Substitutions in a nanobody against a NUDIX hydrolase

The target was a NUDIX hydrolase from the Terrabacteria group: MTVRCIMVFLYKWQNGEPRYLLLKRNPKLGGYWQPVTGFIDEPETNRHAALRELTEETGIEEYERVTDPNHYFFFDMNGTSCSVSVLAVEVTDPPEIEISFEHTECKWLSYEEARQTLYWENNVETLDKLHQQLLAQGKH

The starting nanobody, numbered sequentially along the chain, was: QVQLQESGGGLVQAGGSLRLSCAVSGIEVILYKMYWYRQAPGKQRELVAIITTKGGTRYADSAKGRFTISRDNTKNTVYLQMDNLKPEDTAVYYCNARDGYVQYWGQGTQVTVSS

Structure prediction before any mutation:
């Protein structure tokens, strides 16, 4: 059975370049750096799930736009196949991030820093595609 | 080894109440979003209630105002208080824990509401 999940890259523009929010998981949960992630709570859309998880994990409630890069991937975890839909959310002058207990730290990172900090290869591949898309679109 | 053990189900008259418990071992419930789902015969499993790691709660429309999810982190246990039960609440109720892309399911407990 395939479960539906989301991955959300929260970003802001700084000096004409995007900076990405990464969260560090609690050591008891692996201690690695990741973007916002979670399950889709049926019956909700990918967009609703992404915004809900964003608020739950960061406290962010206001945003400029949601971008669907048309990227998704599958992976297996503990015998469960997960389908991960990716969304990106742009913010302007966000308030201080309010992390939840499953994380211990957060950082706003440049593309190069985020790329080196992410633990999972599929997260890096997703970030690479998103970054190319954002540069092609330019800042708004 | 992670285990979620539901209890508290049974037969109850319409209008009555039940309290379900989910005793958890192998993980700390405070670090997980905790869910209650239910499945009636011939129907898809449906969400009933959620409690987030920060303690926020959400409910399906069918449960709103009648059911209350709560958590006792010292007992590592999650509860579903079910009030004003209706025959349509008859189902197997499942506890579920989620973090990132990882989830764990309990075995379920039967709730039967007689008219």
């Amino acid at each position: 059975m395939t479960v539906r999940c989301i991955m959300v890259f929260l970003y802001k523009w700084q000096n004409g370049e995007p900076r990405y929010l990464l969260l560090k998981r609690n050591p008891k949960l692996g201690g690695y750096w990741q973007p916002v992630t979670g399950f889709i709570d049926e019956p909700e859309t990918n967009r609703h799930a992404a915004l809900r998880e964003l608020t739950e994990e960061t406290g962010i409630e206001e945003y400029e736009r949601v971008t669907d890069p048309n990227h998704y991937f599958f992976f297996d975890m503990n015998g469960t196949s997960c389908s991960v839909s990716v969304l990106a959310v742009e913010v302007t002058d966000p308030p201080e991030i309010e992390i939840s207990f499953e994380h211990t730290e957060c950082k706003w990172l440049s593309y190069e820093e985020a790329r080196q900090t992410l633990y999972w290869e599929n997260n890096v591949e997703t970030l690479d595609k998103l970054h190319q898309q954002l540069l092609a679109q330019g800042k708004h | 080894q992670v285990q979620l053990q539901e209890s508290g189900g049974g037969l109850v008259q319409a209008g009555g109440s039940l309290r379900l418990s989910c005793a958890v071992s192998g993980i700390e419930v405070i670090l997980y979003k905790m869910y209650w789902y239910r499945q009636a015969p011939g129907k898809q499993r449906e969400l009933v209630a959620i409690i987030t790691t920060k303690g926020g709660t959400r409910y399906a429309d069918s449960a709103k105002g009648r059911f209350t999810i709560s958590r006792d982190n010292t007992k590592n246990t999650v509860y579903l208080q079910m009030d004003n039960l209706k025959p349509e609440d008859t189902a197997v109720y499942y506890c579920n824990a989620r973090d990132g892309y990882v989830q764990y399911w309990g075995q379920g407990t039967q709730v039967t509401v007689s008219s």

All structures and outcomes described here were predicted by a model, and none was measured in an experiment.

The first mutant, Q103M in CDR3, ranked level with the starting design, which remained the incumbent. Glutamine had rested against target F39. Methionine kept that contact and also reached target V3, but the added nonpolar contact brought no evident benefit.

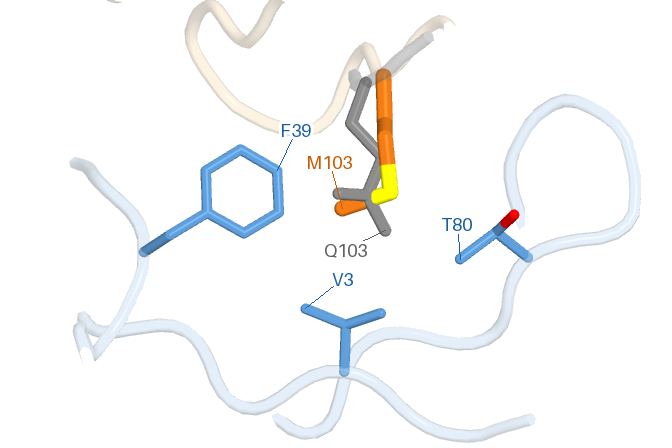
Q103M near target V3, F39 and T80, with the old side chain gray, the new one orange and target residues blue. Each close-up shows one of several predicted models, with close polar atoms joined by dashes; the text counts only contacts that most of the models share.

Together, K54R, Y101F and Q103Y were predicted to diminish binding. In CDR2, arginine added a salt bridge to target E98. In CDR3, phenylalanine kept tyrosine's contacts with target C5, T37, F75 and V84, while binder Y103 gained a hydrogen bond to target T80. These contacts did not explain the decline.

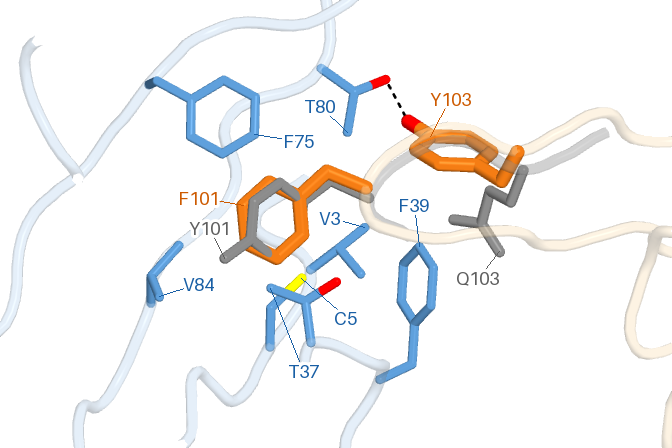
Y101F and Q103Y with target C5, T37, F39, F75, T80 and V84.

R98K, in CDR3, ranked higher and became the incumbent. Lysine stayed against target F39 but gave up arginine's salt bridge to target D41, and binder I50 also lost contact with D41. The gain belonged to this single substitution, although the contacts offered no clear reason for it.

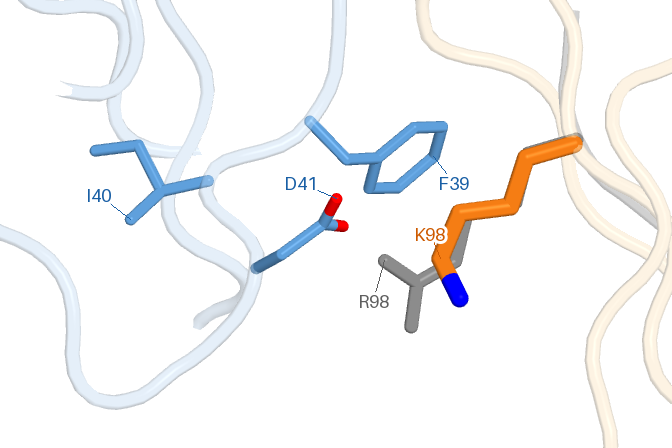
R98K beside target F39, I40 and D41.

Pairing Y32F with Y101L was expected to reduce affinity. Either ring at CDR1 position 32 lay against target L29. Leucine at 101 retained target C5 and F75 but lost T37 and V84. Poorer coverage of these strand residues may have mattered, though the missing hydroxyl at 32 could not be ruled out.

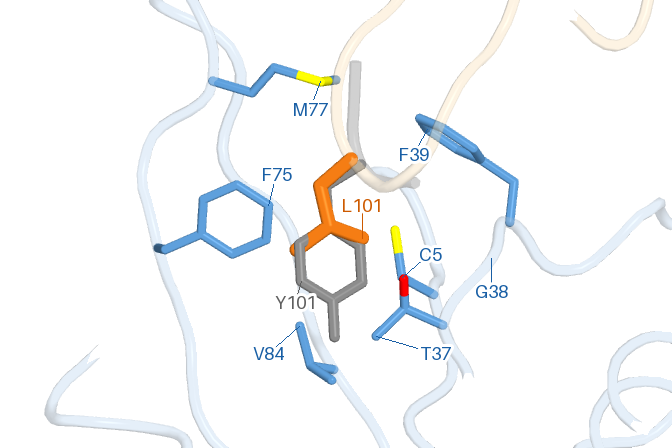
Y101L among target C5, T37, F75 and V84.

A mutant carrying V29L, D99S and Y101L was predicted to boost binding, and all three substitutions were kept. Binder position 29 made no lasting target contact before or after. Serine replaced aspartate's salt bridge to target R25 with hydrogen bonds to R25 and E102, and the backbone of binder G100 also bonded to E102. Removing a negative charge near that glutamate plausibly helped, but was not tested alone. This time leucine at 101 touched target C5, T37, G38 and F75.

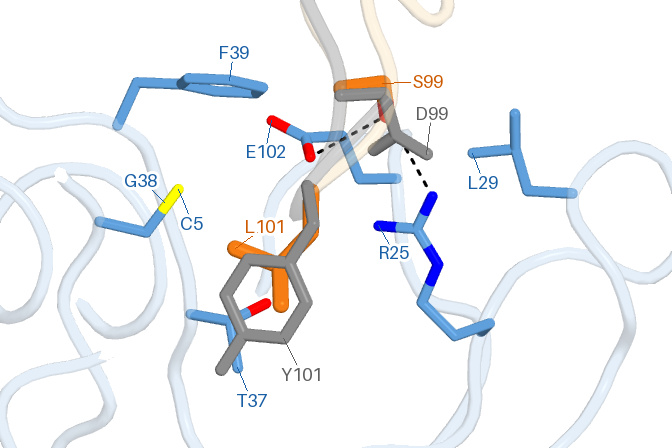
Y101L and D99S with target C5, R25, T37, G38 and E102.

With Y35S, K98Q and L101F, the design ranked far lower. Serine lost the hydrogen bond and packing that binder Y35 had supplied at target D41. Glutamine still met target F39, and phenylalanine extended to target I6, M7 and V84. Losing the tyrosine or the charge at 98 may have outweighed that broader contact.

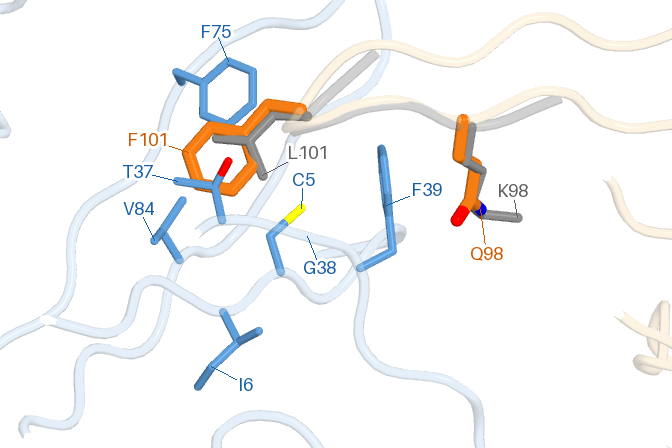
L101F and K98Q near target C5, I6, F39, F75 and V84.

Predicted affinity fell sharply with K33S, S99E and L101M. Serine at CDR1 position 33 abandoned lysine's salt bridges to the target's helical E53 and E56. Glutamate at 99 paired with target R25 but put a negative charge against E102, which lost its bond to binder G100. Methionine covered much of leucine's site, so the charge changes seemed the likelier causes.

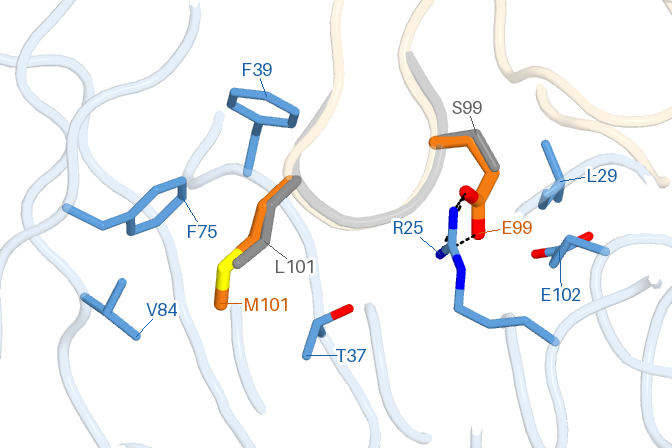
L101M and S99E with target R25, T37, F75, V84 and E102.

K33R, I50H and K98L together ranked far below the incumbent. The replaced residues had engaged target E53 and E56, D41, and F39, respectively. The mutant could not be placed reliably on the target, so its contacts could not be interpreted, and no one substitution could be blamed.

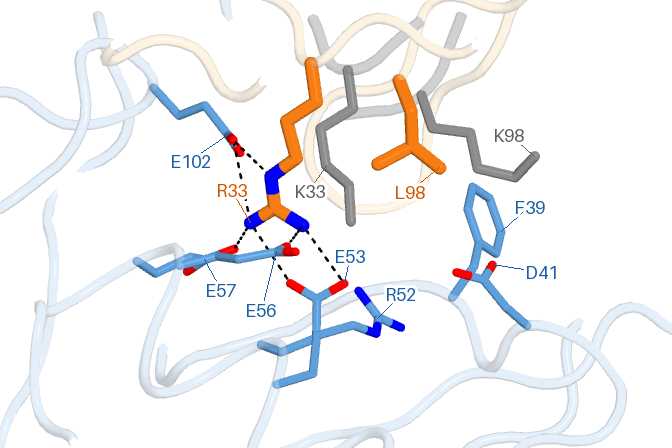
K33R and K98L with target F39, D41, E53 and E56.

Combining L31D and R58M was expected to reduce affinity greatly. Binder L31 in CDR1 had nestled among target loop residues N26, K28, L29 and F101, whereas aspartate made only a salt bridge to K28. Methionine in CDR2 lost arginine's bridges to target D41 and E56. The new ion pair apparently could not compensate for the combined losses.

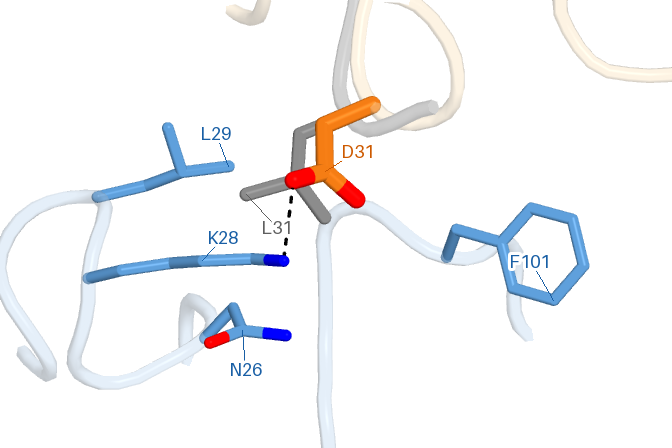
L31D among target N26, K28, L29 and F101.

Next came K33E with K98L, which was predicted to diminish binding severely. The nanobody adopted a different pose, with E33 against target F39 and L98 moved from F39 to target M77. The salt bridges from position 33 to target E53 and E56 vanished, consistent with repulsion between like charges, although both lysines had been removed at once.

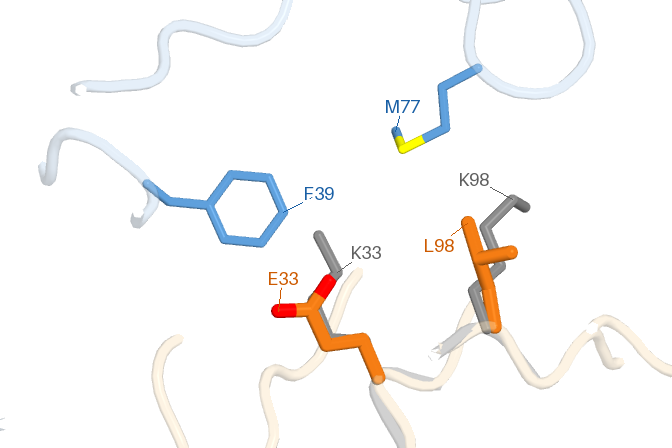
K33E and K98L near target F39 and M77, with the old binder laid onto the new pose.

I50K with L101F was expected to enhance affinity, and this mutant became the incumbent. Where isoleucine had simply touched target D41, lysine formed salt bridges to D41 and E56, despite the nearby positive charge of target R52. Phenylalanine kept leucine's contacts and added target I6, M7 and V84. Binder K33 also gained a bridge to target E57. Better charge pairing and fuller hydrophobic packing could both have contributed.

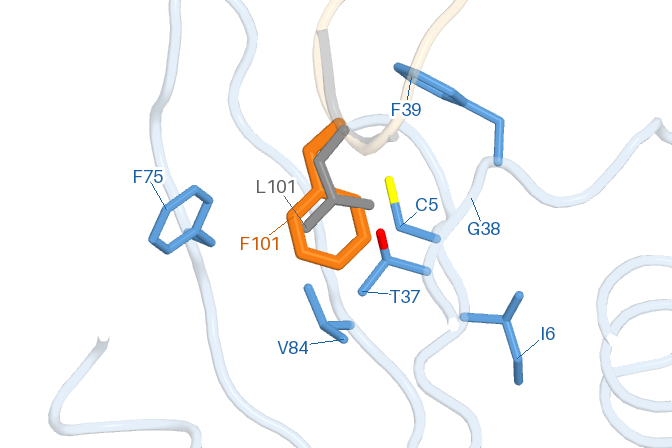
L101F with target C5, I6, T37, G38, F75 and V84.

The mutant with T53W, K54A and S99A ranked much lower. Threonine had touched target F101, and tryptophan spread further, onto target E56, E57, S100 and E102. The alanines, however, removed hydrogen bonds from binder K54 to the target backbone at E98 and I99, and from binder S99 to target R25 and E102. The extra bulk may have been a poor exchange for those polar contacts.

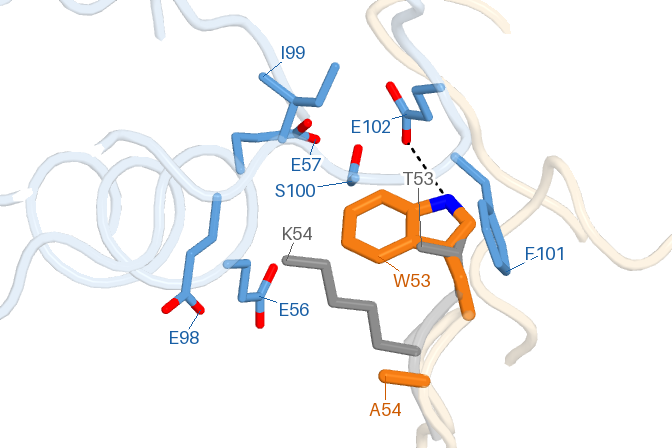
T53W and K54A beside target E56, E57 and E98 through E102.

K54R alone left predicted affinity essentially unchanged and was not kept. Arginine preserved the contact with target S100 and the backbone hydrogen bond at E98, traded the bond at I99 for one at E56, and added a salt bridge to E98. Either long, basic side chain seemed to suit this loop.

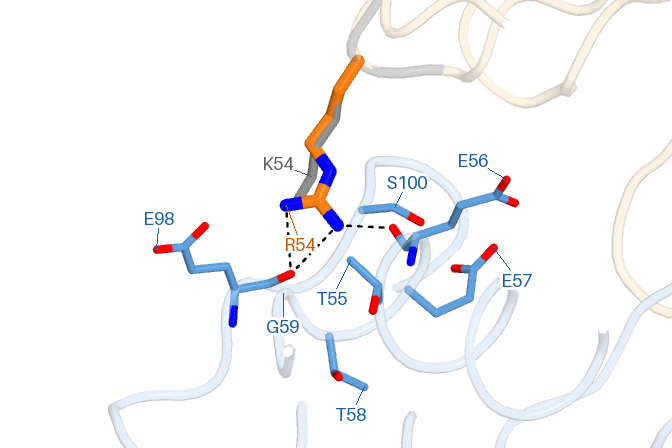
K54R near target E56, E98 and S100.

A large drop in predicted binding followed L31F, K50F and T52P. Phenylalanine at 31 kept leucine's partners, but at 50 it merely lay against target E56, without lysine's salt bridges. Proline lost threonine's contact with E56. Binder Y35 also parted from target D41, which bonded to binder Y37 instead, suggesting a wider disturbance around the acidic patch.

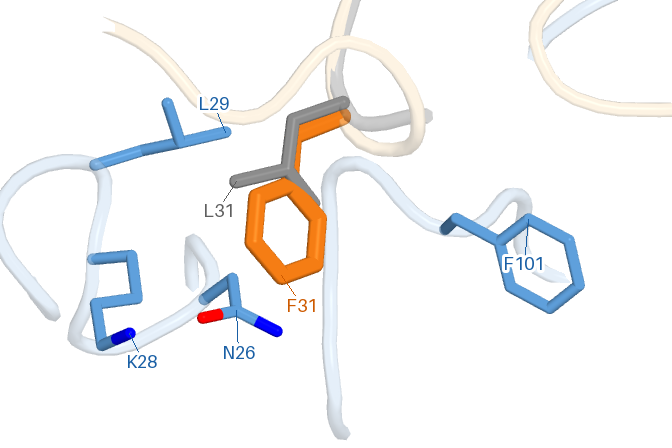
L31F among target N26, K28, L29 and F101.

R58G plus F101H ranked lower. Arginine had by now only grazed target R52, and glycine made no stable contact. Histidine hydrogen-bonded to the target backbone at I6 and G38 but lost packing against I6 and M7, while binder K50 lost its bridge to target E56. A polar ring may have suited this largely nonpolar site less well, though its effect was not isolated.

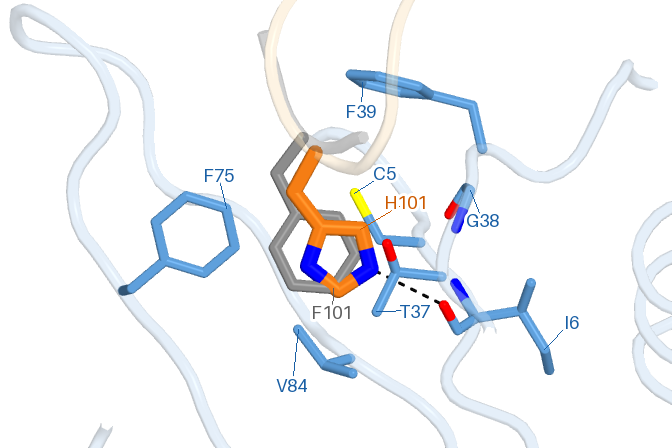
F101H with target C5, I6, T37, G38, F75 and V84.

T53M and F101V were jointly expected to reduce affinity substantially. Methionine added contacts with target S100 and E102, but neighboring binder K54 lost its hold on target E98 and S100. Valine reached only target C5, F75 and M77. An underfilled hydrophobic site and a displaced lysine were both plausible causes.

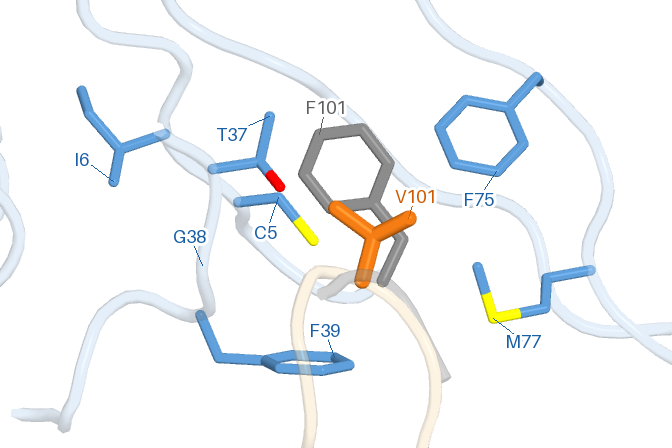
F101V near target C5, I6, T37, F75 and M77.

Together, T53A, R58Y and G100S made no appreciable difference to the ranking, so the incumbent stood. Alanine lost threonine's contact with target F101, and tyrosine found no consistent partner. Serine hydrogen-bonded to target Q34 and T37, where glycine had only brushed the surface. The substitutions may have been individually neutral or may have offset one another.

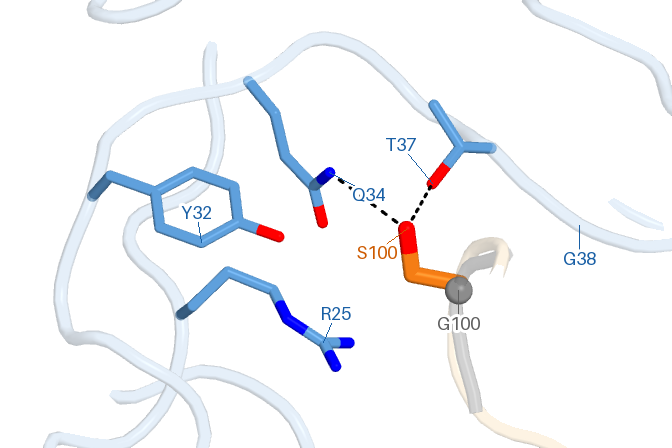
G100S beside target R25, Y32, Q34, T37 and G38.

With I30V and G100S, predicted binding held steady, and neither substitution was carried forward. Valine preserved isoleucine's contact with target F101. Serine again bonded to target Q34 and T37, and binder Y104 gained a hydrogen bond to target N78. The new bonds may only have repaid the cost of removing water from the polar groups.

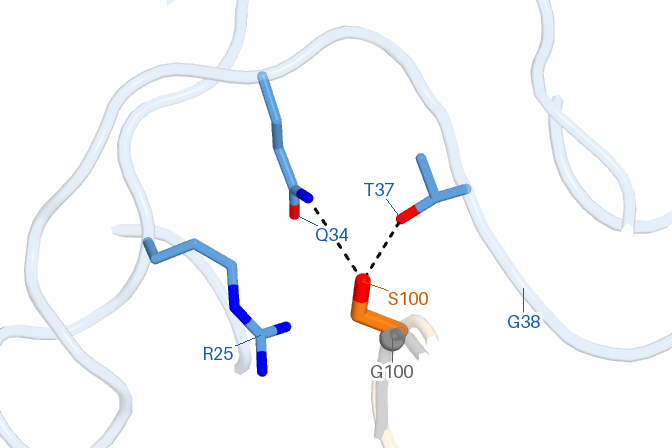
G100S with target R25, Q34, T37 and G38.

The best design overall carried V29L, I50K, R98K, D99S and Y101F. It ranked far higher than the start, with a confidently predicted interface. Its sequence was: QVQLQESGGGLVQAGGSLRLSCAVSGIELILYKMYWYRQAPGKQRELVAKITTKGGTRYADSAKGRFTISRDNTKNTVYLQMDNLKPEDTAVYYCNAKSGFVQYWGQGTQVTVSS

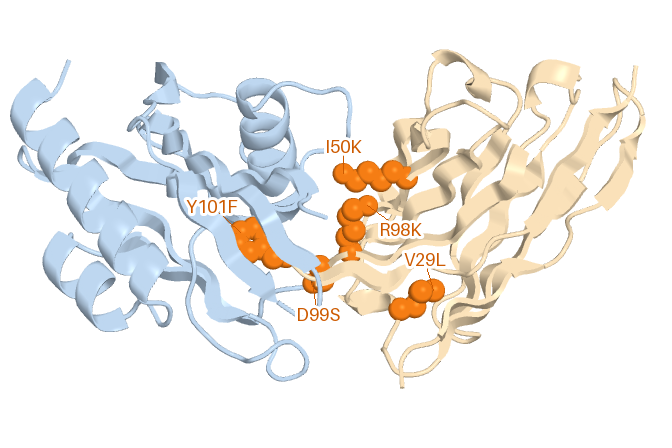
The whole final complex, with the target pale blue, the binder pale orange and side chains that differ from the start as orange spheres.

The predictions favored a large hydrophobic side chain at binder position 101, with phenylalanine covering target C5, I6, M7, F75 and V84 in the best design. They also favored lysines at binder 33 and 50 facing the acidic patch of target D41, E53, E56 and E57, with binder Y35 supporting D41. Around these, the preferred binder had leucine at 31 against the target loops, lysine or arginine at 54 for the backbone near target E98, lysine over arginine at 98 beside target F39, and a small, neutral hydrogen-bonding serine at 99 between target R25 and E102.

Designs ranked lower when they removed the positive charge at binder 33, 50, 54 or 98, introduced an acid at 31, 33 or 99, shortened Y35, or put valine or histidine at 101. Those cautions came from combined substitutions, so each remained an inference. Added contacts at binder 53, 100 and 103 brought no predicted gain in the mutants tried.